A phenylalanine at the start of a helix, next to a stretch of β-sheet, marks the binding site on this target, the flavin-binding protein dodecin from Bacteroidota.

Target sequence: MSVLKVIELMGNSTESFEKAVENVISQASKTVNNIKSVYIQDMQVTVEDNLIVQYRVTTKVTFEISMQEAF

Starting design, a 77-residue helical minibinder: SLAEELREEKIGAYMAAIRFNIRQRFGDSMSEEEFERLMRKIREALRRSGDPEELFDKLVTGSNAEIIELMKKILAQ

Backbone model:
């Protein structure tokens, strides 16, 4: 039996929103299995001296977990 | 302008998520060349859309049947 778990991950990049999303996907893929979807909930920038400093994305990552068998 | 830059940046973010989600659902049913052609067509559709967030939402949260129908429509353009 499997269950879906949703986690909220915030990605950052000094380059672009696209890179910020790619950073979330890359990191999530290394730490969880069976990612079912990545949804972008929000996009924002941080600003310093009237310049964009960081591109930030808030995502919901959905993945499948299996029943654990500890040994 | 900043507004135009942000629109292109948002489309880029949508494309990163769309690429992952479409590959997860349908990647086994198409060649890499077909997949990359589809991605180019989707990016063009987002650029033309009056509501790219709505198109993104449909492509990620829709049923398989709904997404397939939408992809066929996009490819026909």
């Amino acid at each position: 039996m499997s269950v879906l778990k949703v986690i909220e991950l915030m990605g950052n990049s000094t380059e672009s929103f696209e890179k910020a999303v790619e950073n979330v996907i890359s990191q999530a893929s290394k730490t969880v299995n069976n990612i079912k979807s990545v949804y972008i909930q929000d996009m924002q920038v941080t600003v310093e001296d009237n310049l964009i400093v960081q591109y930030r994305v808030t995502t919901k990552v959905t993945f499948e977990i299996s029943m654990q068998e500890a040994f | 302008s900043l507004a135009e830059e942000l629109r292109e940046e948002k489309i880029g973010a949508y494309m990163a998520a769309i690429r992952f989600n479409i590959r997860q659902r349908f990647g086994d049913s198409m060649s890499e060349e077909e997949f990359e052609r589809l991605m180019r067509k989707i990016r063009e559709a987002l650029r033309r859309s009056g509501d790219p967030e709505e198109l993104f939402d449909k492509l990620v949260t829709g049923s398989n049947a709904e997404i397939i129908e939408l992809m066929k429509k996009i490819l026909a353009q």

Every structure and binding outcome here is computed, not measured. The phenylalanine is target F17, and its helix also presents E18, V21, E22 and I25, while the strands supply V38, Y39, I40, M43 and Y55. The binder lays its first helix across this surface and meets Y39 with its third. Each variant is made from the working design, the best so far, and compared with it.

Problem: True or false: A16M with E53R would boost the binder's affinity for the target.

Solution: True, predicted affinity goes up. In the first helix, A16 touches only target V21, whereas the longer methionine also lies against E18 and E22. In the third helix, E53 has no steady partner, but arginine hydrogen-bonds to target Y39 and the backbone of I40 and Q41. Either mutation could account for the gain, and both enter the working design.

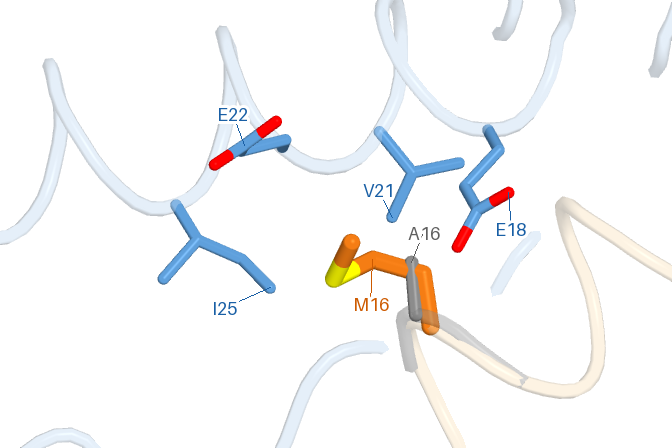
A16M beside target E18, V21, E22 and I25, with the old side chain gray, the new one orange and target residues blue. Only one of the repeated predictions is pictured each time, with dashes for its possible hydrogen bonds; the discussion ignores those that don't recur across predictions.

Problem: Briefly: A13G and binding?

Solution: It is predicted to impair binding severely. Binder A13 rests its methyl group on target F17, and with glycine no reliable complex emerges. Glycine removes that contact and tends to loosen helices, though either explanation is tentative. A13 stays.

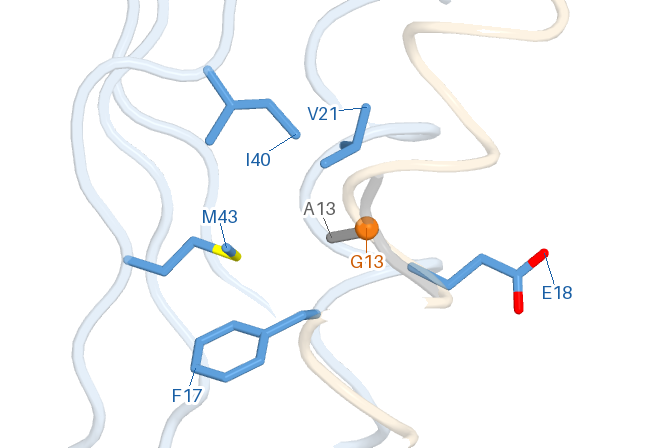
A13G, overlaid on the earlier pose, with target F17, E18, V21, I40 and M43.

Problem: Is E9Q with R53E something I'd regret ordering, binding-wise?

Solution: Not really; predicted binding is about unchanged. Like E9, the binder's Q9 lies against target S16 and F17, and it adds contact with Y55 and a hydrogen bond to the F17 backbone. Meanwhile, R53E gives up the arginine's hydrogen bonds to the strand. A gain and a loss may be cancelling, and neither mutation is kept.

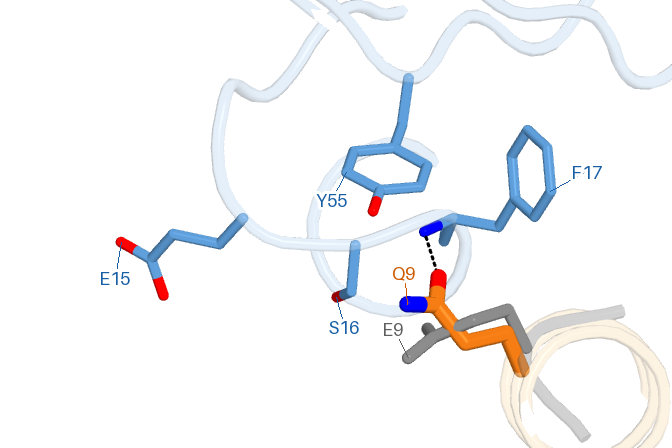
E9Q with target E15, S16, F17 and Y55.

Problem: Summarise the binding consequence of the E9F, F56Y variant.

Solution: Greatly reduced binding is predicted. Binder F9 keeps S16 and F17 and reaches target Y55. In the third helix, Y56 keeps the phenylalanine's contacts with target Y39 and I40 and adds a hydrogen bond to the I40 backbone, while binder D57 stops leaning on Y39. These contacts do not explain so large a drop, and the pair is discarded.

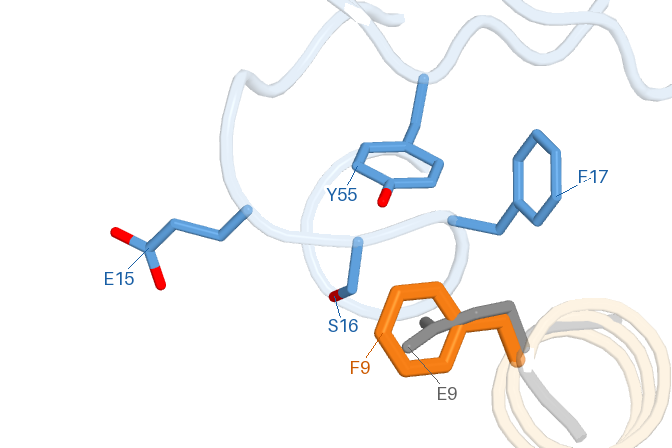
E9F with target E15, S16, F17 and Y55.

Problem: True or false: L2F would strengthen binding.

Solution: False; predicted affinity stays about level. Near the binder's N-terminus, L2 only grazes target I52, and phenylalanine settles against it more fully. Extra hydrophobic contact at this edge of the interface seems to be worth little, so L2 remains.

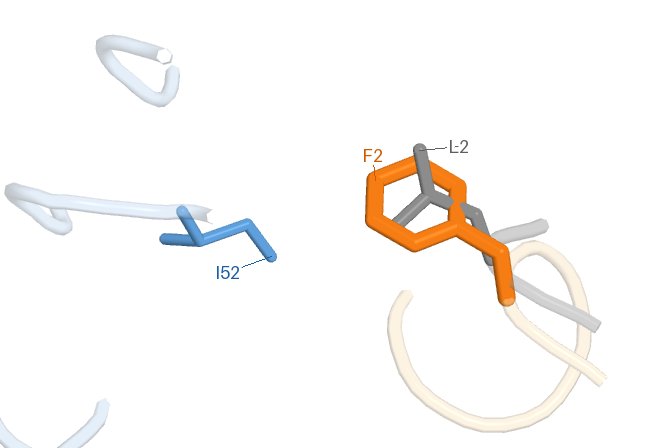
L2F next to target I52.

Problem: Briefly: M16K plus F20I, and binding?

Solution: They impair it badly in the prediction, which yields no convincing complex. Binder M16 ordinarily covers target V21 and its neighbours, and F20 sits among I25, I35 and V38. Lysine brings a charge to this hydrophobic patch, and isoleucine has less reach than the ring. Either could be responsible, and both are dropped.

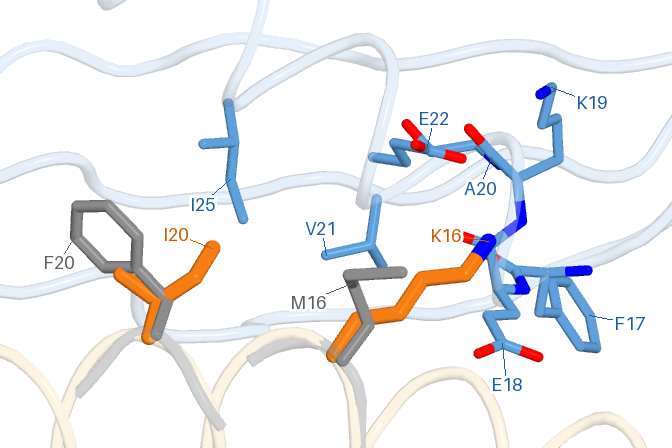
M16K and F20I, overlaid on the earlier pose, with target F17, E18, V21, E22 and I25.

Problem: Would I regret ordering M16G, binding-wise?

Solution: Probably; modelled binding gets worse. Methionine's contacts with target E18, V21 and E22 give way to a faint brush with V21 and I25. Binder R43 gains a salt bridge to E18, but apparently this cannot replace a side chain covering the target helix. M16 stays.

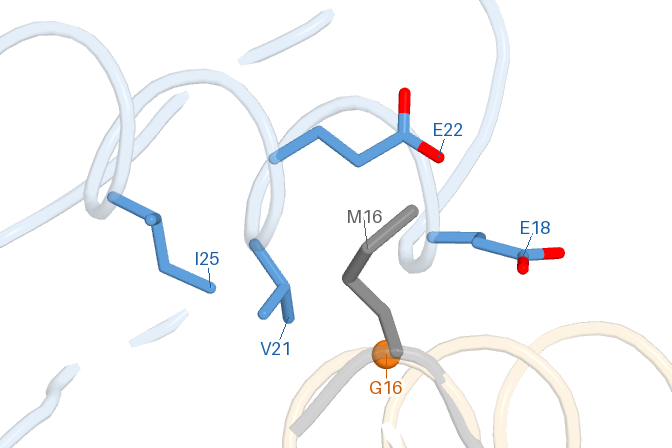
M16G with target E18, V21, E22 and I25.

Problem: Summarise the binding consequence of the Y14K variant.

Solution: Sharply reduced binding is expected. Binder Y14 lies against target M43, and with lysine the model cannot place the binder with confidence. An aromatic face is a good partner for methionine, and a flexible, charged chain is probably a poor substitute. The tyrosine is retained.

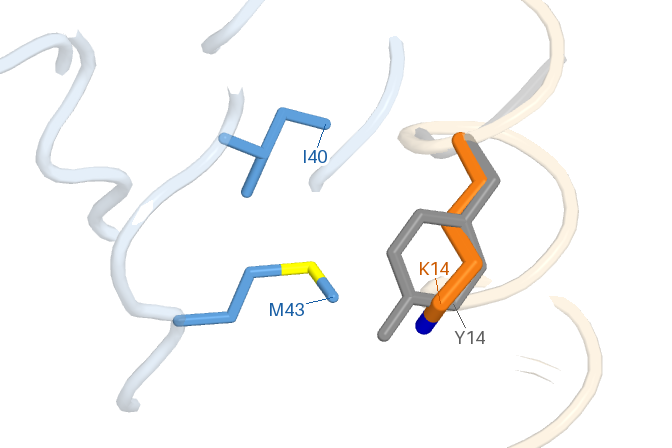
Y14K, overlaid on the earlier pose, with target I40 and M43.

Problem: True or false: K10R with Y14N would raise affinity.

Solution: False; predicted affinity falls steeply, and the binder docks differently. Before, binder K10 touches target F17 and M43, and Y14 touches M43. Now R10 meets I40, M43 and the Q41 backbone, while N14 meets Y39 and I40, hydrogen-bonding to the latter's backbone. Losing the ring may again be the trouble, although the arginine could contribute. Neither is adopted.

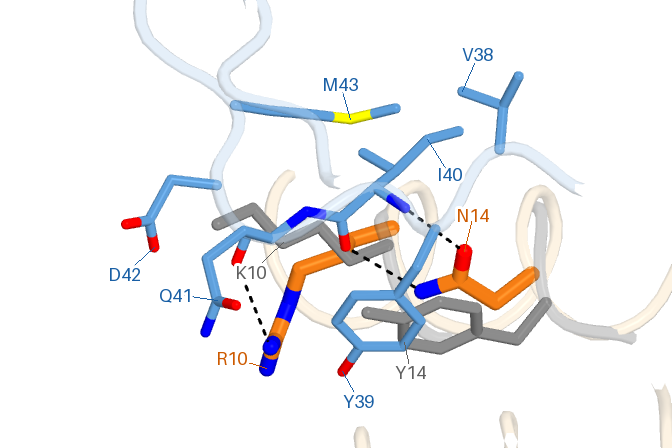
K10R and Y14N, with the old binder overlaid on the new pose, beside target Y39, I40, Q41 and M43.

Problem: Briefly: A17L plus F20R, and binding?

Solution: Predicted binding is heavily impaired. Binder L17 extends alanine's contact with target I40 to V21 and V38. However, R20 hardly reaches I35, abandoning the phenylalanine's place among I25, I35 and V38, and binder N21 loses its hold on S37 and the V38 backbone. A charge in that hydrophobic cluster is the likelier culprit, though leucine may also crowd the interface. Both are set aside.

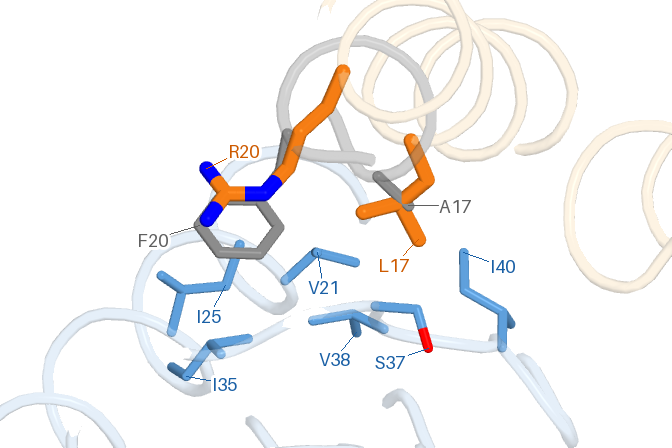
A17L and F20R with target V21, I25, I35, S37, V38 and I40.

Problem: Is M16K with F20W an order I'd regret?

Solution: Probably; predicted binding is far worse, with no dependable docking. Tryptophan keeps binder position 20 aromatic but may be too bulky for the space by target I25, I35 and V38. Lysine again replaces the methionine over V21, which makes it a suspect in both failed pairs without proving the case. M16 and F20 remain.

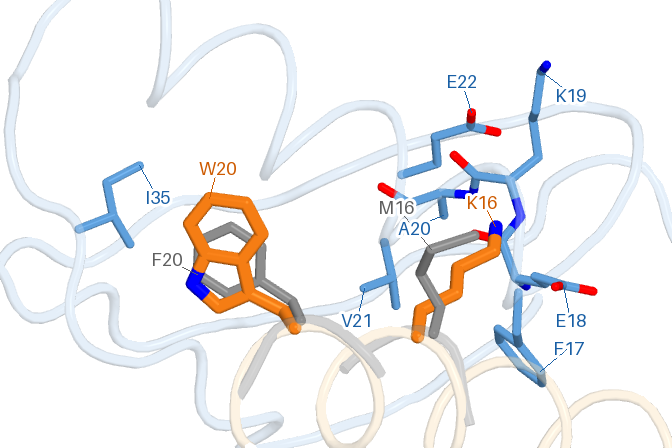
M16K and F20W, overlaid on the earlier pose, with target F17, E18, V21, E22 and I35.

Problem: Summarise the binding consequence of the E9R variant.

Solution: Reduced binding is predicted. Binder R9 hydrogen-bonds to the backbone of target E15 and touches Y55, but gives up glutamate's contacts with S16 and F17. The longer chain seems to overshoot the start of the target helix, and it is not kept.

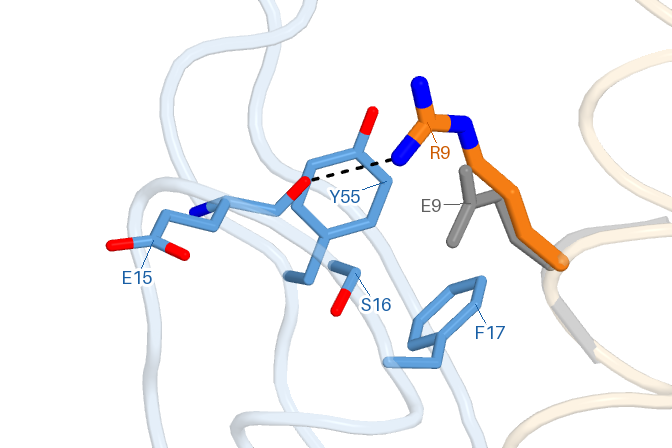
E9R with target E15, S16, F17 and Y55.

Problem: True or false: E9Q on its own would boost affinity.

Solution: True, computed affinity goes up. Where glutamate simply rests on target S16 and F17, glutamine touches S16 and Y55 and hydrogen-bonds to both Y55 and the F17 backbone. Its amide has the same reach but can donate as well as accept hydrogen bonds, which plausibly suits this spot. The result also implies that R53E offset this benefit earlier, so binder R53 is useful. Q9 joins the working design.

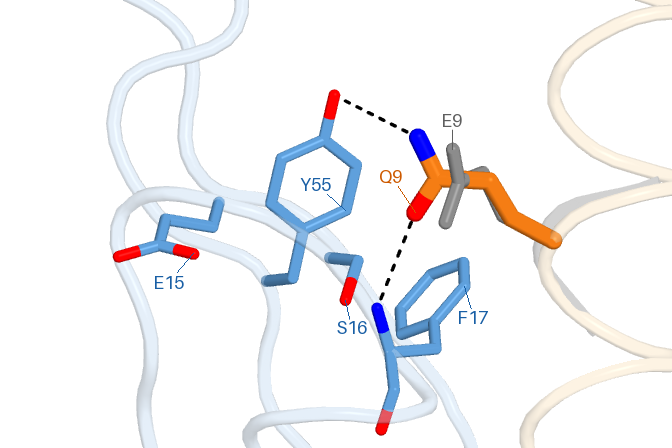
E9Q with target E15, S16, F17 and Y55.

Problem: Briefly: N21D and binding?

Solution: It greatly impairs modelled binding. Binder N21 sits against target S37 and hydrogen-bonds to the V38 backbone, while aspartate only skims K36 and S37. The shapes are nearly identical, so the strand edge probably needs asparagine's hydrogen-bond donor, which aspartate lacks. N21 stays.

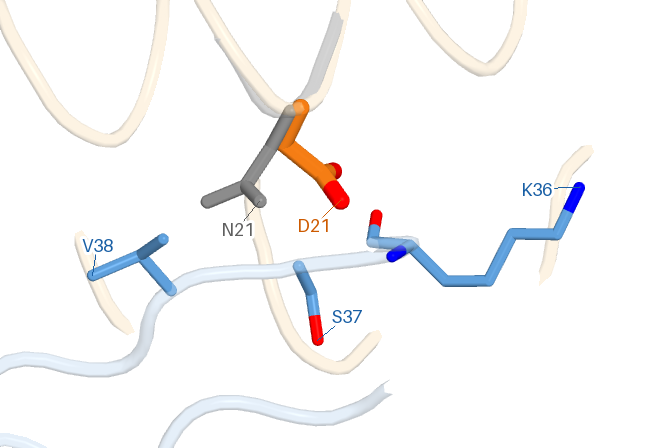
N21D with target K36, S37 and V38.

Problem: Would I regret ordering A13G together with M15A?

Solution: No, the pair is predicted to improve binding. Binder G13 trades alanine's contact with target F17 for glancing ones with F17, E18, V21, I40 and M43, and neither residue at position 15 steadily touches the target. Elsewhere, binder Q9 gains contact with F17, F20 reaches S37 and R43 forms a salt bridge with E18, while the Q9 hydrogen bond to Y55 and the packing of D57 on Y39 are lost.

A13G alone fared very badly before Q9 was present, so its effect appears to depend on context. Alanine at 15 may help the helix accommodate glycine, or Q9 may steady the fit, but the contacts do not settle this. Both mutations are carried forward.

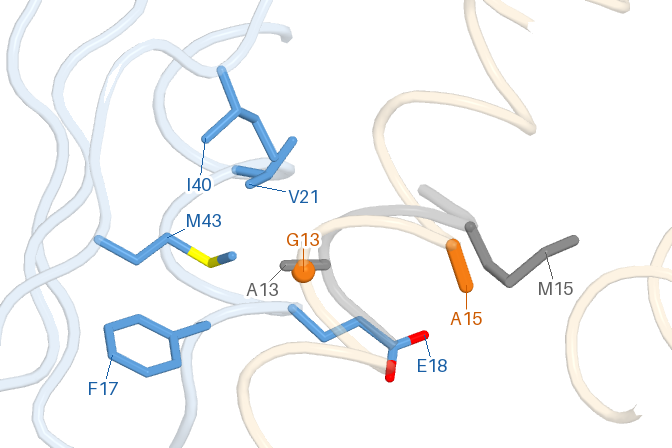
A13G with target F17, E18, V21, I40 and M43.

Problem: Summarise the binding consequence of the G13W variant.

Solution: Drastically reduced binding is predicted, and no credible complex forms. Binder G13 is closely surrounded by target F17, E18, V21, I40 and M43, which probably leaves no room for tryptophan. Glycine is retained.

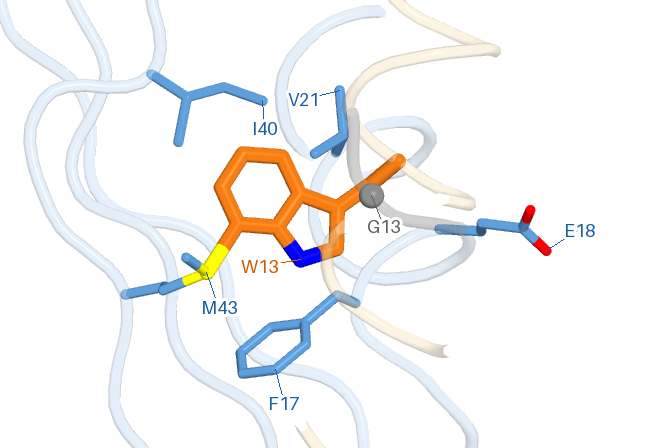
G13W, overlaid on the earlier pose, with target F17, E18, V21, I40 and M43.

Problem: True or false: K10Q with Y14F would increase affinity.

Solution: False; expected affinity stays roughly level. Binder Q10 touches target F17 and M43 as lysine does, F14 keeps tyrosine's contact with M43, and binder D57 again leans on Y39. This suggests that the charge at 10 and the hydroxyl at 14 are dispensable as long as the packing survives. The working design is unchanged.

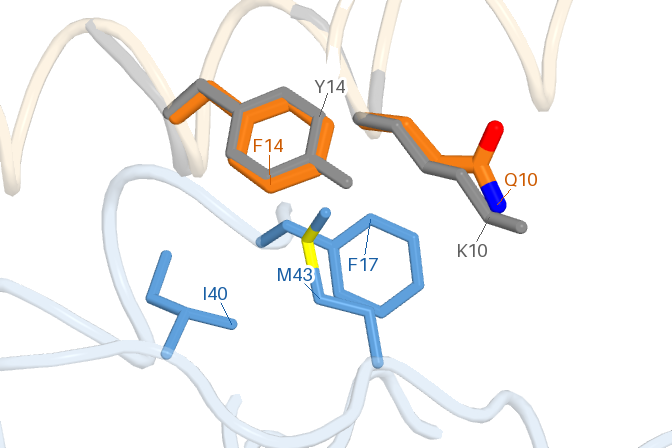
K10Q and Y14F with target F17, I40 and M43.

Problem: Briefly: A17V plus V60A, and binding?

Solution: No real effect is predicted. Binder V17 adds target V21 and V38 to alanine's contact with I40. In the third helix, A60 rests on Y39, whereas valine only grazes V38 and Y39. Binder F20 loses its contact with S37. The small hydrophobic swaps seem tolerated together, but neither is kept.

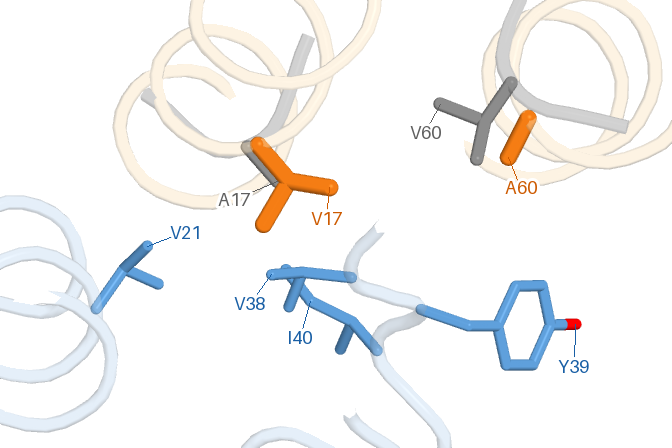
A17V and V60A with target V21, V38, Y39 and I40.

The best design overall carries E9Q, A13G, M15A, A16M and E53R. It has a confidently modelled interface and is predicted to bind far better than the starting design.

Final sequence: SLAEELREQKIGGYAMAIRFNIRQRFGDSMSEEEFERLMRKIREALRRSGDPRELFDKLVTGSNAEIIELMKKILAQ

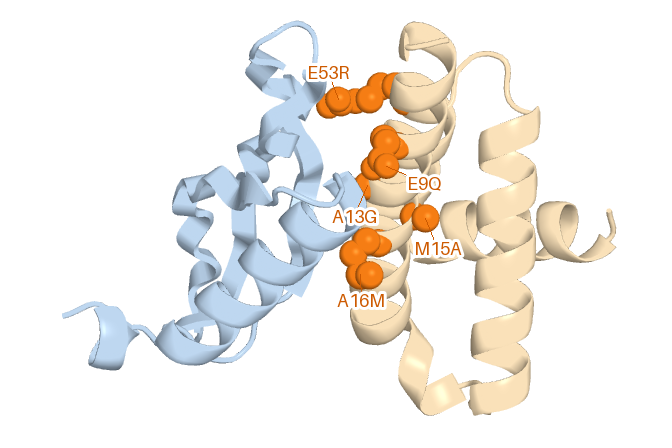
The final complex, with the target pale blue, the binder pale orange and side chains that differ from the start as orange spheres.

Against this target, the predictions favor a first helix with hydrophobic side chains at three places: an aromatic ring at 14 for target M43, methionine at 16 over V21, and phenylalanine at 20 among I25, I35 and V38. Position 13 should be very small, with glycine succeeding only alongside Q9 and A15, and position 17 accepts alanine or, in the pair tested, valine. Neutral amides suit the target's backbone, with glutamine at 9 for F17 and asparagine at 21 for V38. From the third helix, R53 hydrogen-bonds to Y39 and the adjoining strand while F56 covers Y39 and I40. Positions 2 and 10 look more forgiving.

The predictions argue against bulk at 13, arginine at 9, lysine at 14, glycine at 16 and aspartate at 21. Lysine at 16 and replacements for F20 also look risky, although these appear only in pairs.